# An antibody Fv against the ribonuclease VapC

The target is the ribonuclease VapC from Gammaproteobacteria. Its site, made of helices and loops, mixes leucines, prolines and other nonpolar residues with glutamines and charged side chains. A binder must cover the nonpolar surface while compensating each polar group for the water it displaces.

Target sequence: MIVLDTNIIAALMLPVPNEKVIEWLDSQQHHHLYLPSIVIAEVRFGLQRMPSGQRQAAFFKQFSSLLQTLFIGRVLGFAQQEAEIYAILRAAREAQGKPMSICDAQIAAIARVHDFALATRNTKDFEGCGIRLINPFERLL

Starting Fv: VH: QVQLVQSGAEVKKPGSSVKVSCKASGGAFRSYAISWVRQAPGQGLEWMGGIIPLLGKTNYAQKFQGRVTITADESTSTAYMELSSLRSEDTAVYYCARGSSMFDWFFDIWGQGTMVTVSS VL: DIQMTQSPSTLSASVGDRVTITCRASRDIDDFQAWYQQKPGKAPKLLIYLADELYSGVPSRFSGSGSGTEFTLTISSLQPDDFATYYCQQFLWGDPITFGGGTKVEIK

Predicted structure:
Amino acid sequence: MIVLDTNIIAALMLPVPNEKVIEWLDSQQHHHLYLPSIVIAEVRFGLQRMPSGQRQAAFFKQFSSLLQTLFIGRVLGFAQQEAEIYAILRAAREAQGKPMSICDAQIAAIARVHDFALATRNTKDFEGCGIRLINPFERLL
Amino acid sequence: QVQLVQSGAEVKKPGSSVKVSCKASGGAFRSYAISWVRQAPGQGLEWMGGIIPLLGKTNYAQKFQGRVTITADESTSTAYMELSSLRSEDTAVYYCARGSSMFDWFFDIWGQGTMVTVSS
Amino acid sequence: DIQMTQSPSTLSASVGDRVTITCRASRDIDDFQAWYQQKPGKAPKLLIYLADELYSGVPSRFSGSGSGTEFTLTISSLQPDDFATYYCQQFLWGDPITFGGGTKVEIK
């Protein structure tokens, strides 16, 4: 079971996606892939800021298609249990001089509560959180 | 390097059906859109339809709706196009082509083409 | 369906010439447009995607421009390998894909 960070979703939506990320996705069982609601917020915010037009409309439709197919039934929320873990993880990282952004700490807390791996380009931003980390942008071996 | 290899040429009678295969090798299959494009002798390119194997979604050109069926077998990395009720004007080279992603349907990899001749 | 109209249908040119091919969409497709090269007996090859992006391995003498309804393929200095037929394509998401009628570039 793997939680996807925002940068994985962004890579899948590029006109010419990163080949390593696509090959990694192709090797996964799709029902093992989960999306944090925080990532939905970040993606939709980025799309909302685009100029109005056909490009913005296409990206909204593409992301909606991913939610309705690839991630149907596999969106993870941030509720009380995640909030308690968030506080622990973020405080521990701050005490080590490695502060986390609010969004990263929320994503990490979601992954930690479910004992899922996290797929991200920025594995260093999540070190020491007790989470298995996967970087699909690097070679698989 | 990803390659698309199509089944061989076919000669068919009017009213019959043809099923052309397109096997992907050397890379990912199910995460890319696969389209079928035909070209009658001396004519231009005509999109027939496509499939996104990962999503199981198909889309067909209106002209072929009801006569064309596009499927994919992920276990063999093979797409299929079946055209029914063949007529002489269906004589063409049939290409499969891979989209650049599951969403963007400009075609960066093409099969070699399959000649289908419909004659009595 | 979105109609793509190419002009000219045939063009005679010499090696070294600057060649311009145009493509008009029947409605606004933003930059969801591509150009292909095809030689007799061969599959098409992608040249330009998203109206102006040069595909990997395509020589820099090829360029694309335009948005909305008007698109142009330019070959800055025609080479012997460039005598072929060129097709424009639209791929506006949610619409059936359509191609232009083609432009044959012939040696003068």

All structures and outcomes here are predictions from a structural model, plausible but untested by experiment. Binder residues are marked heavy or light, and each chain is numbered sequentially, without an antibody numbering scheme. Each variant is compared with the parent, the best design up to that point.

## 1. Light Tyr49 to Phe

Light Tyr49, a framework residue, rests against target Val16. With Phe in its place the ranking is about the same, and the parent stays. The ring still meets Val16, which suggests that the hydroxyl adds little.

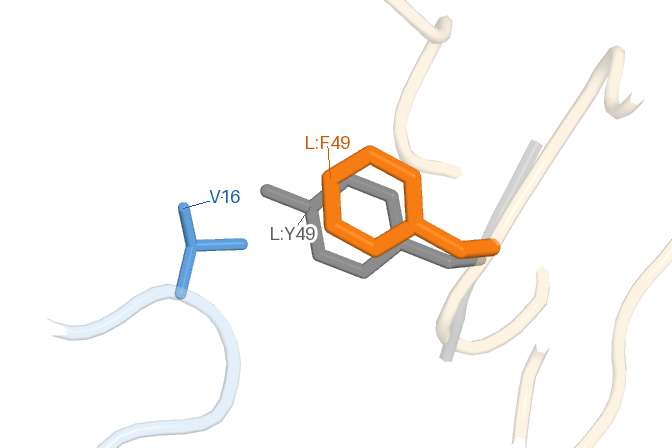
Light Tyr49 to Phe beside target Val16, with the old side chain gray, the new one orange and the target blue. Each close-up shows one of several predicted models, with close polar atoms joined by dashes; a bond that most other predictions lack is treated as absent in the text.

## 2. Heavy Leu54 to Met, heavy Phe103 to Val, light Phe32 to Tyr

Heavy Leu54 in CDR-H2 touches target Leu25 and Leu70, and heavy Phe103 in CDR-H3 lies against target Gln62 and Leu66. Light Phe32 in CDR-L1 covers target Gln54, Arg55 and Ala58.

The variant ranks far lower and is dropped. The model cannot place it reliably, so its contacts are unknown. Reshaping several packing residues at once probably spoils the fit, but no single substitution can be blamed.

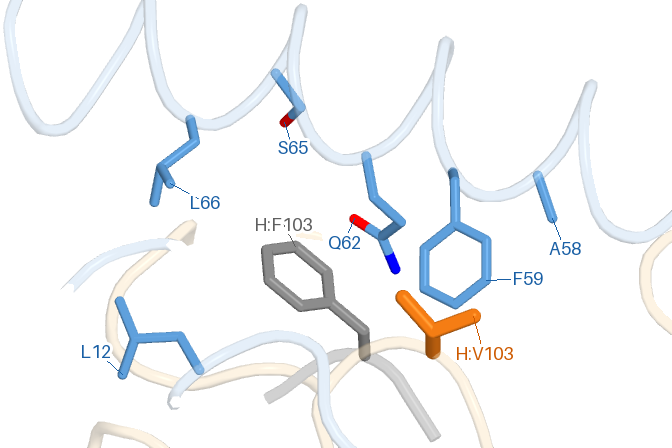
Heavy Phe103 to Val among target Leu12, Phe59, Gln62 and Leu66.

## 3. Light Asp28 to Lys

Light Asp28 in CDR-L1 hydrogen-bonds through its backbone to target Gln54. Reversing its charge leaves the ranking essentially level, and Asp is retained. Lys makes the same bond, as is reasonable for a contact that belongs to the main chain.

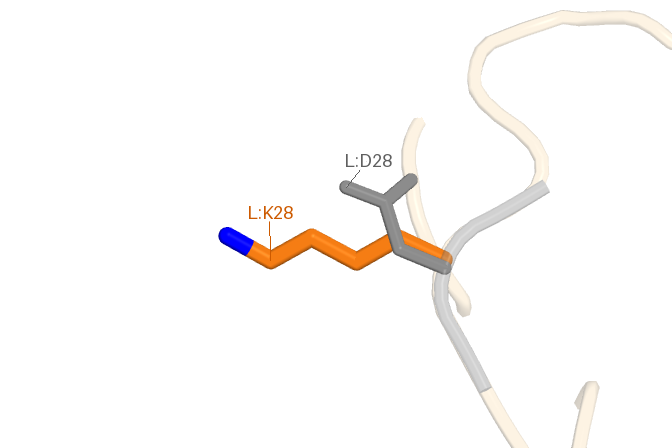
Light Asp28 to Lys, with no target residue near enough to be drawn.

## 4. Light Trp93 to Tyr

In CDR-L3, light Trp93 lies across target Ala58, Lys61 and Gln62. Predicted affinity increases with Tyr, and this variant becomes the parent.

The smaller ring gives up Ala58, keeps Lys61 and Gln62, and gains a hydrogen bond to target Ser65. Elsewhere, light Asp28 now also packs against target Gln54. The likely advantage is that Tyr preserves an aromatic face against the helix while offering a polar partner to the serine.

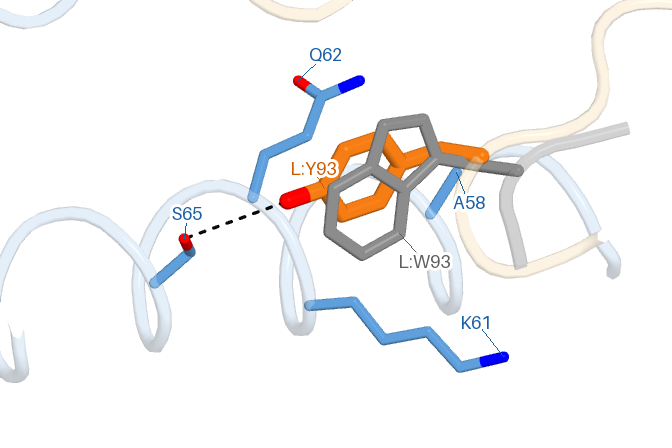
Light Trp93 to Tyr with target Ala58, Lys61, Gln62 and Ser65.

## 5. Heavy Leu55 to Ile, heavy Ser101 to Arg, light Phe32 to Ile

In the parent, heavy Leu55 in CDR-H2 contacts target Thr69 and Leu70, heavy Ser101 in CDR-H3 sits against target Pro17, and light Phe32 meets target Arg55 and Ala58.

Together the substitutions rank far worse, no dependable complex emerges, and none is kept. A long, charged Arg may be hard to fit beside the proline-containing loop, and β-branched Ile may pack poorly at the other positions. These possibilities cannot be separated.

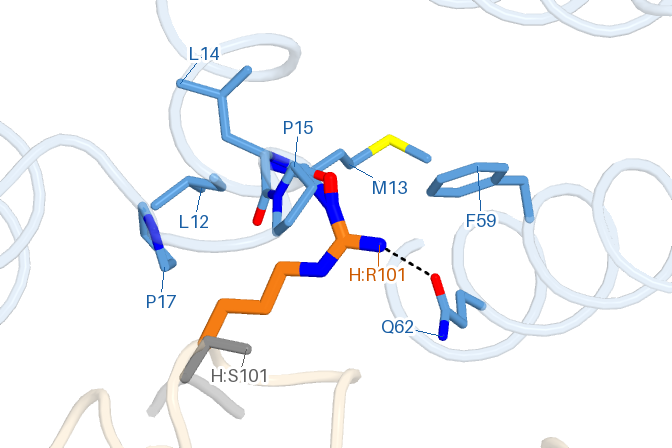
Heavy Ser101 to Arg near target Met13, Leu14, Pro15, Pro17 and Phe59.

## 6. Heavy Phe103 to Tyr

This substitution adds a hydroxyl to heavy Phe103, the ring that contacts target Gln62 and Leu66. Predicted affinity decreases sharply, and Phe remains. The variant has no trustworthy binding geometry to inspect. One reading is that the ring occupies a close-fitting, largely nonpolar space with neither room nor a partner for an added hydroxyl.

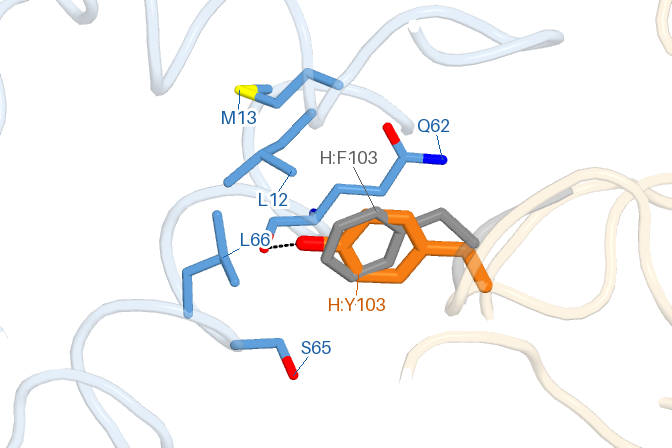
Heavy Phe103 to Tyr among target Leu12, Met13, Gln62, Ser65 and Leu66.

## 7. Heavy Ala28 to Ser

Heavy Ala28 in CDR-H1 touches target Asp26. The Ser variant ranks about even with the parent and is not adopted. Its hydroxyl hydrogen-bonds to Asp26, while light Asp28 loses its packing against target Gln54. The new bond may do little more than replace bonds to water.

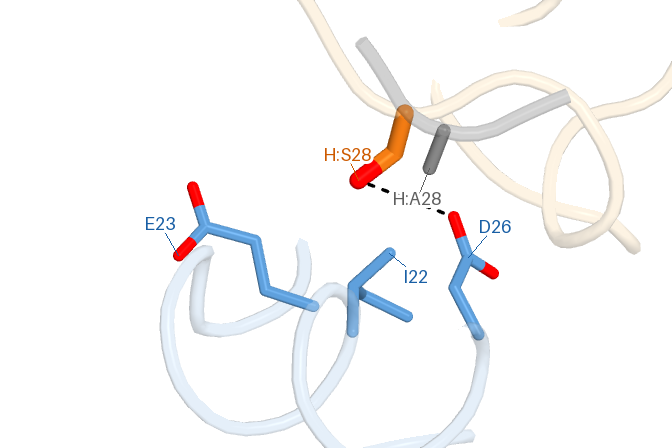
Heavy Ala28 to Ser beside target Ile22, Glu23 and Asp26.

## 8. Light Asp28 to Asn

Light Asp28 both packs against target Gln54 and bonds to it through the backbone. The neutral amide ranks lower, so the parent stands.

Asn only grazes Gln54. Its neighbours adjust: light Asp30 bonds to the backbone of target Gln54, light Phe32 packs against that residue, and light Tyr93 reaches target Ala58. Loss of negative charge is an unlikely cause, since Lys is tolerated here. The backbone bond, which Lys keeps and Asn loses, may matter, though the contacts do not explain why Asn loses it.

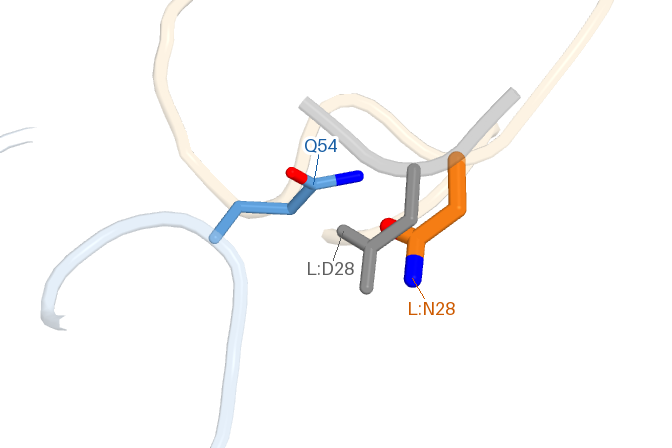
Light Asp28 to Asn beside target Gln54.

## 9. Heavy Arg30 to Lys

Heavy Arg30 in CDR-H1 engages target Asp26 through packing, a salt bridge and a hydrogen bond from its own backbone. It also bonds to the target backbone at Asp26 and Gln28. Lys ranks higher and is carried forward.

Lys keeps the packing and the bonds to the target backbone, but loses the salt bridge and the bond from its own backbone. The contacts alone do not account for the gain. Possibly the compact ammonium group fits among these carbonyls more easily than a broad guanidinium does.

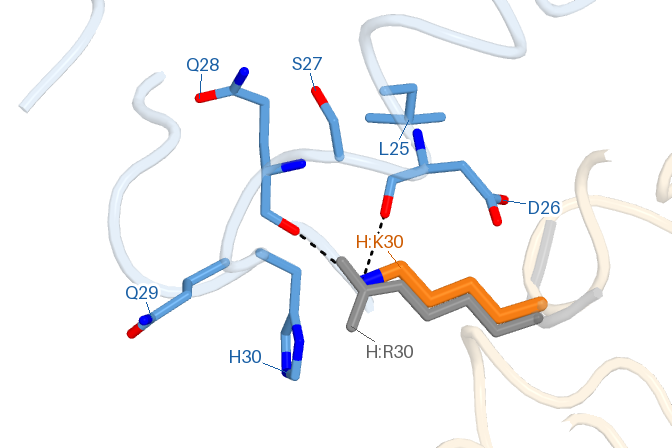
Heavy Arg30 to Lys with target Leu25, Asp26, Gln28 and His30.

## 10. Heavy Leu55 to Ser, heavy Phe103 to Thr, light Asp30 to Trp

Heavy Leu55 covers target Thr69 and Leu70, heavy Phe103 meets target Gln62 and Leu66, and light Asp30 in CDR-L1 bonds to the backbone of target Arg55.

A large decrease in predicted affinity follows, and the variant is set aside without a credible bound structure. Small polar side chains probably leave the target leucines poorly covered, while Trp puts bulk at a polar contact. The share of each substitution is unknown.

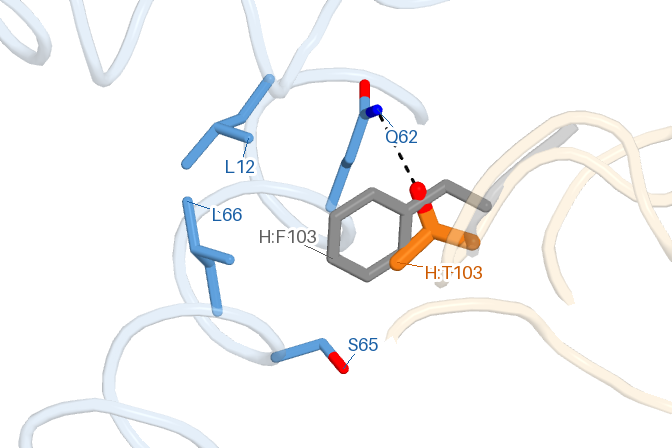
Heavy Phe103 to Thr among target Leu12, Gln62, Ser65 and Leu66.

## 11. Heavy Lys30 to Ser

Heavy Lys30 lies along target Asp26 and bonds to the backbone of that residue and of target Gln28. Shortening it to Ser ranks worse, and Lys stays.

Ser makes only a bond from its own backbone to Asp26. Heavy Ala28 gains contact with target Glu23, and light Phe32 loses target Ala58. The position seems to need reach, since Arg and Lys both extend to the target's carbonyls and Ser does not.

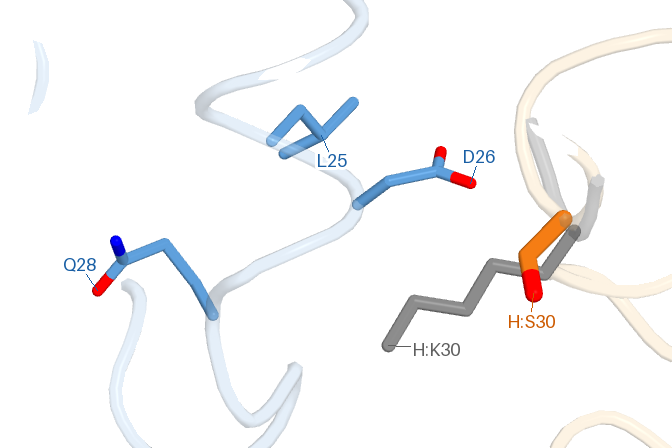
Heavy Lys30 to Ser with target Leu25, Asp26 and Gln28.

## 12. Heavy Phe103 to Asn

Here a small amide replaces the ring of heavy Phe103, which rests on target Gln62 and Leu66. The variant ranks lower and is not kept.

Asn holds Gln62 but loses Leu66, which heavy Met102 now touches. Heavy Phe106 gains target Val16, heavy Ala28 gains target Glu23, and heavy Asp104 leaves target Pro15. Lost nonpolar packing is the likely cost. The penalty is milder than with Tyr, perhaps because the loop adapts more readily to a smaller residue than to a longer one.

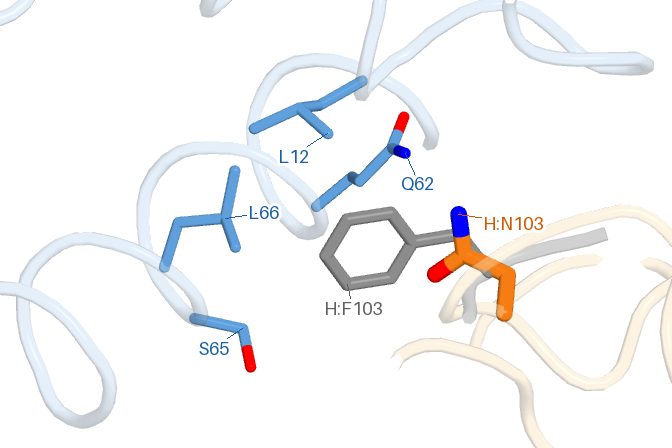
Heavy Phe103 to Asn among target Leu12, Gln62, Ser65 and Leu66.

## 13. Heavy Lys57 to Ile

Heavy Lys57 in CDR-H2 contacts target Thr69 in the starting design, but in the parent it merely brushes target Ser65. With Ile the design ranks far lower, so Lys is retained. The model finds no convincing placement for the variant. So faint a contact does not explain so large a loss, and an effect on the loop's shape or solvation is only a conjecture.

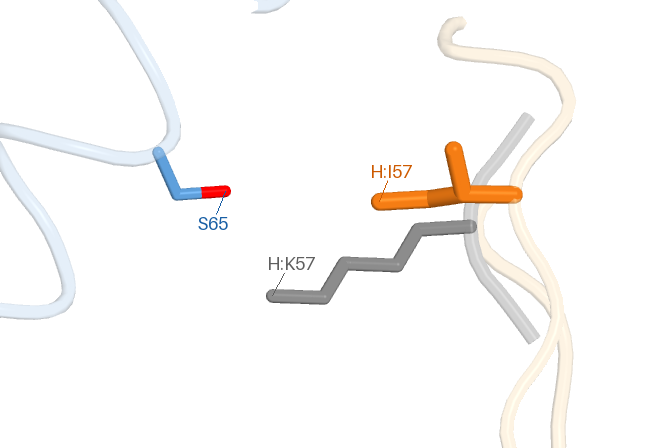
Heavy Lys57 to Ile, overlaid on the parent's pose, near target Ser65.

## 14. Heavy Ser101 to Gly

Heavy Ser101 sits against target Pro17. Removing its side chain makes no clear difference to the ranking, and the parent is unchanged.

Gly only skims target Pro17 and Ile22, and heavy Ser100 loses its bond to the backbone of target Pro15. Meanwhile heavy Ser31 packs against target Asp26 and bonds to its backbone, and heavy Met102 reaches target Leu66. The gains and losses appear to cancel.

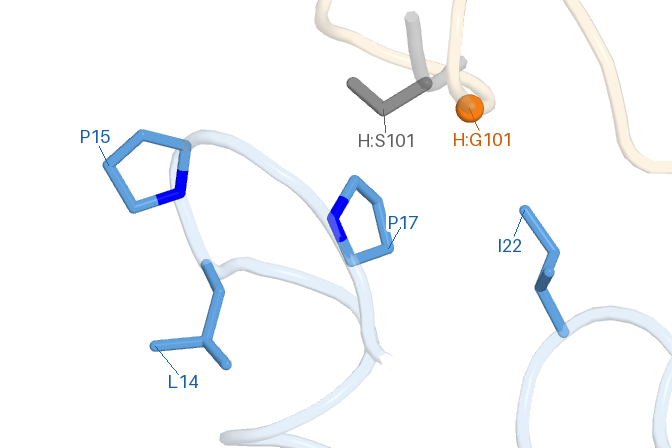
Heavy Ser101 to Gly near target Leu14, Pro15, Pro17 and Ile22.

## 15. Light Tyr49 to Gln

The ring of light Tyr49, in contact with target Val16, gives way to a flexible amide. Predicted affinity holds roughly steady, and Tyr stays. Gln scarcely reaches Val16. Taken with the Phe variant, this suggests that neither the hydroxyl nor the ring contributes much.

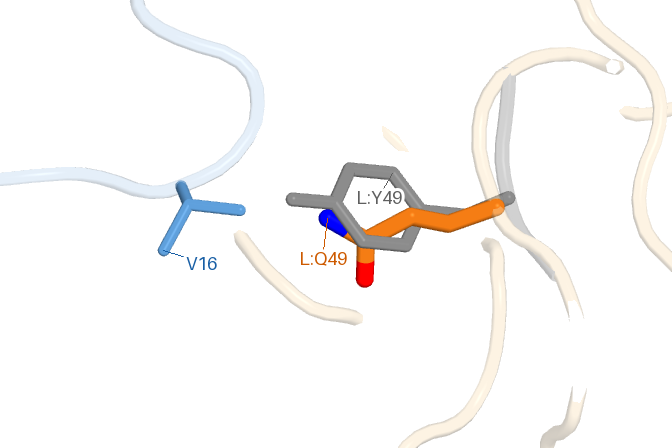
Light Tyr49 to Gln beside target Val16.

## 16. Heavy Ala28 to Ser, heavy Asp104 to Phe, heavy Asp108 to Ala

Heavy Ala28 touches target Asp26. In CDR-H3, heavy Asp104 lies against target Pro15, while heavy Asp108 has no consistent contact with the target. The variant ranks far higher, and all its substitutions are kept.

Heavy Ser28 hydrogen-bonds to target Asp26, heavy Phe104 spreads over target Leu14, Pro15 and Phe59, and heavy Ala108 makes no lasting contact. Exchanging a carboxylate for a ring on this nonpolar patch is a plausible source of the gain, especially as Ser28 alone is neutral on an earlier parent. No variant isolates Phe104, however, and removing the charge at heavy position 108 may also contribute.

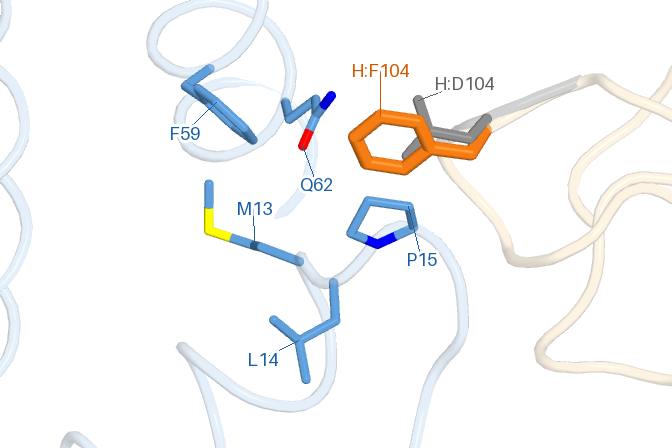
Heavy Asp104 to Phe among target Met13, Leu14, Pro15, Phe59 and Gln62.

## What the target asks of a binder

This last variant is the best overall, ranking far above the start with a confidently predicted interface. It carries light Trp93 to Tyr and, in the heavy chain, Ala28 to Ser, Arg30 to Lys, Asp104 to Phe and Asp108 to Ala.

Final Fv: VH: QVQLVQSGAEVKKPGSSVKVSCKASGGSFKSYAISWVRQAPGQGLEWMGGIIPLLGKTNYAQKFQGRVTITADESTSTAYMELSSLRSEDTAVYYCARGSSMFFWFFAIWGQGTMVTVSS VL: DIQMTQSPSTLSASVGDRVTITCRASRDIDDFQAWYQQKPGKAPKLLIYLADELYSGVPSRFSGSGSGTEFTLTISSLQPDDFATYYCQQFLYGDPITFGGGTKVEIK

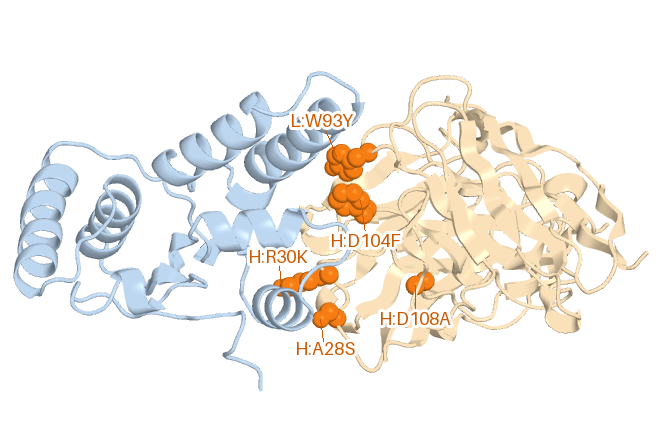
The final complex, with the target pale blue, the binder pale orange and side chains that differ from the start as orange spheres.

The predictions favor a nonpolar centre supplied by CDR-H3. Heavy position 103 prefers Phe, which in the final design meets target Met13, Gln62 and Leu66. Phe at heavy position 104 appears to suit target Leu14, Pro15 and Phe59, though the evidence comes from a combined variant. Heavy Leu54, heavy Leu55 and light Phe32 extend the packing, but their individual importance is untested.

Around this centre, the model favors polar groups with suitable reach: Lys at heavy position 30 for the target backbone at Asp26 and Gln28, and Tyr at light position 93 for target Ser65. Light Asp30 and Asp31 pair with target Arg55 in the final complex. Light position 49 accepts Phe or Gln, heavy position 28 Ala or Ser, and heavy position 101 Ser or Gly.

The predictions argue against lengthening or shrinking heavy Phe103, cutting heavy Lys30 back to Ser, placing Asn at light position 28 or Ile at heavy position 57, and replacing several large nonpolar contact residues at once.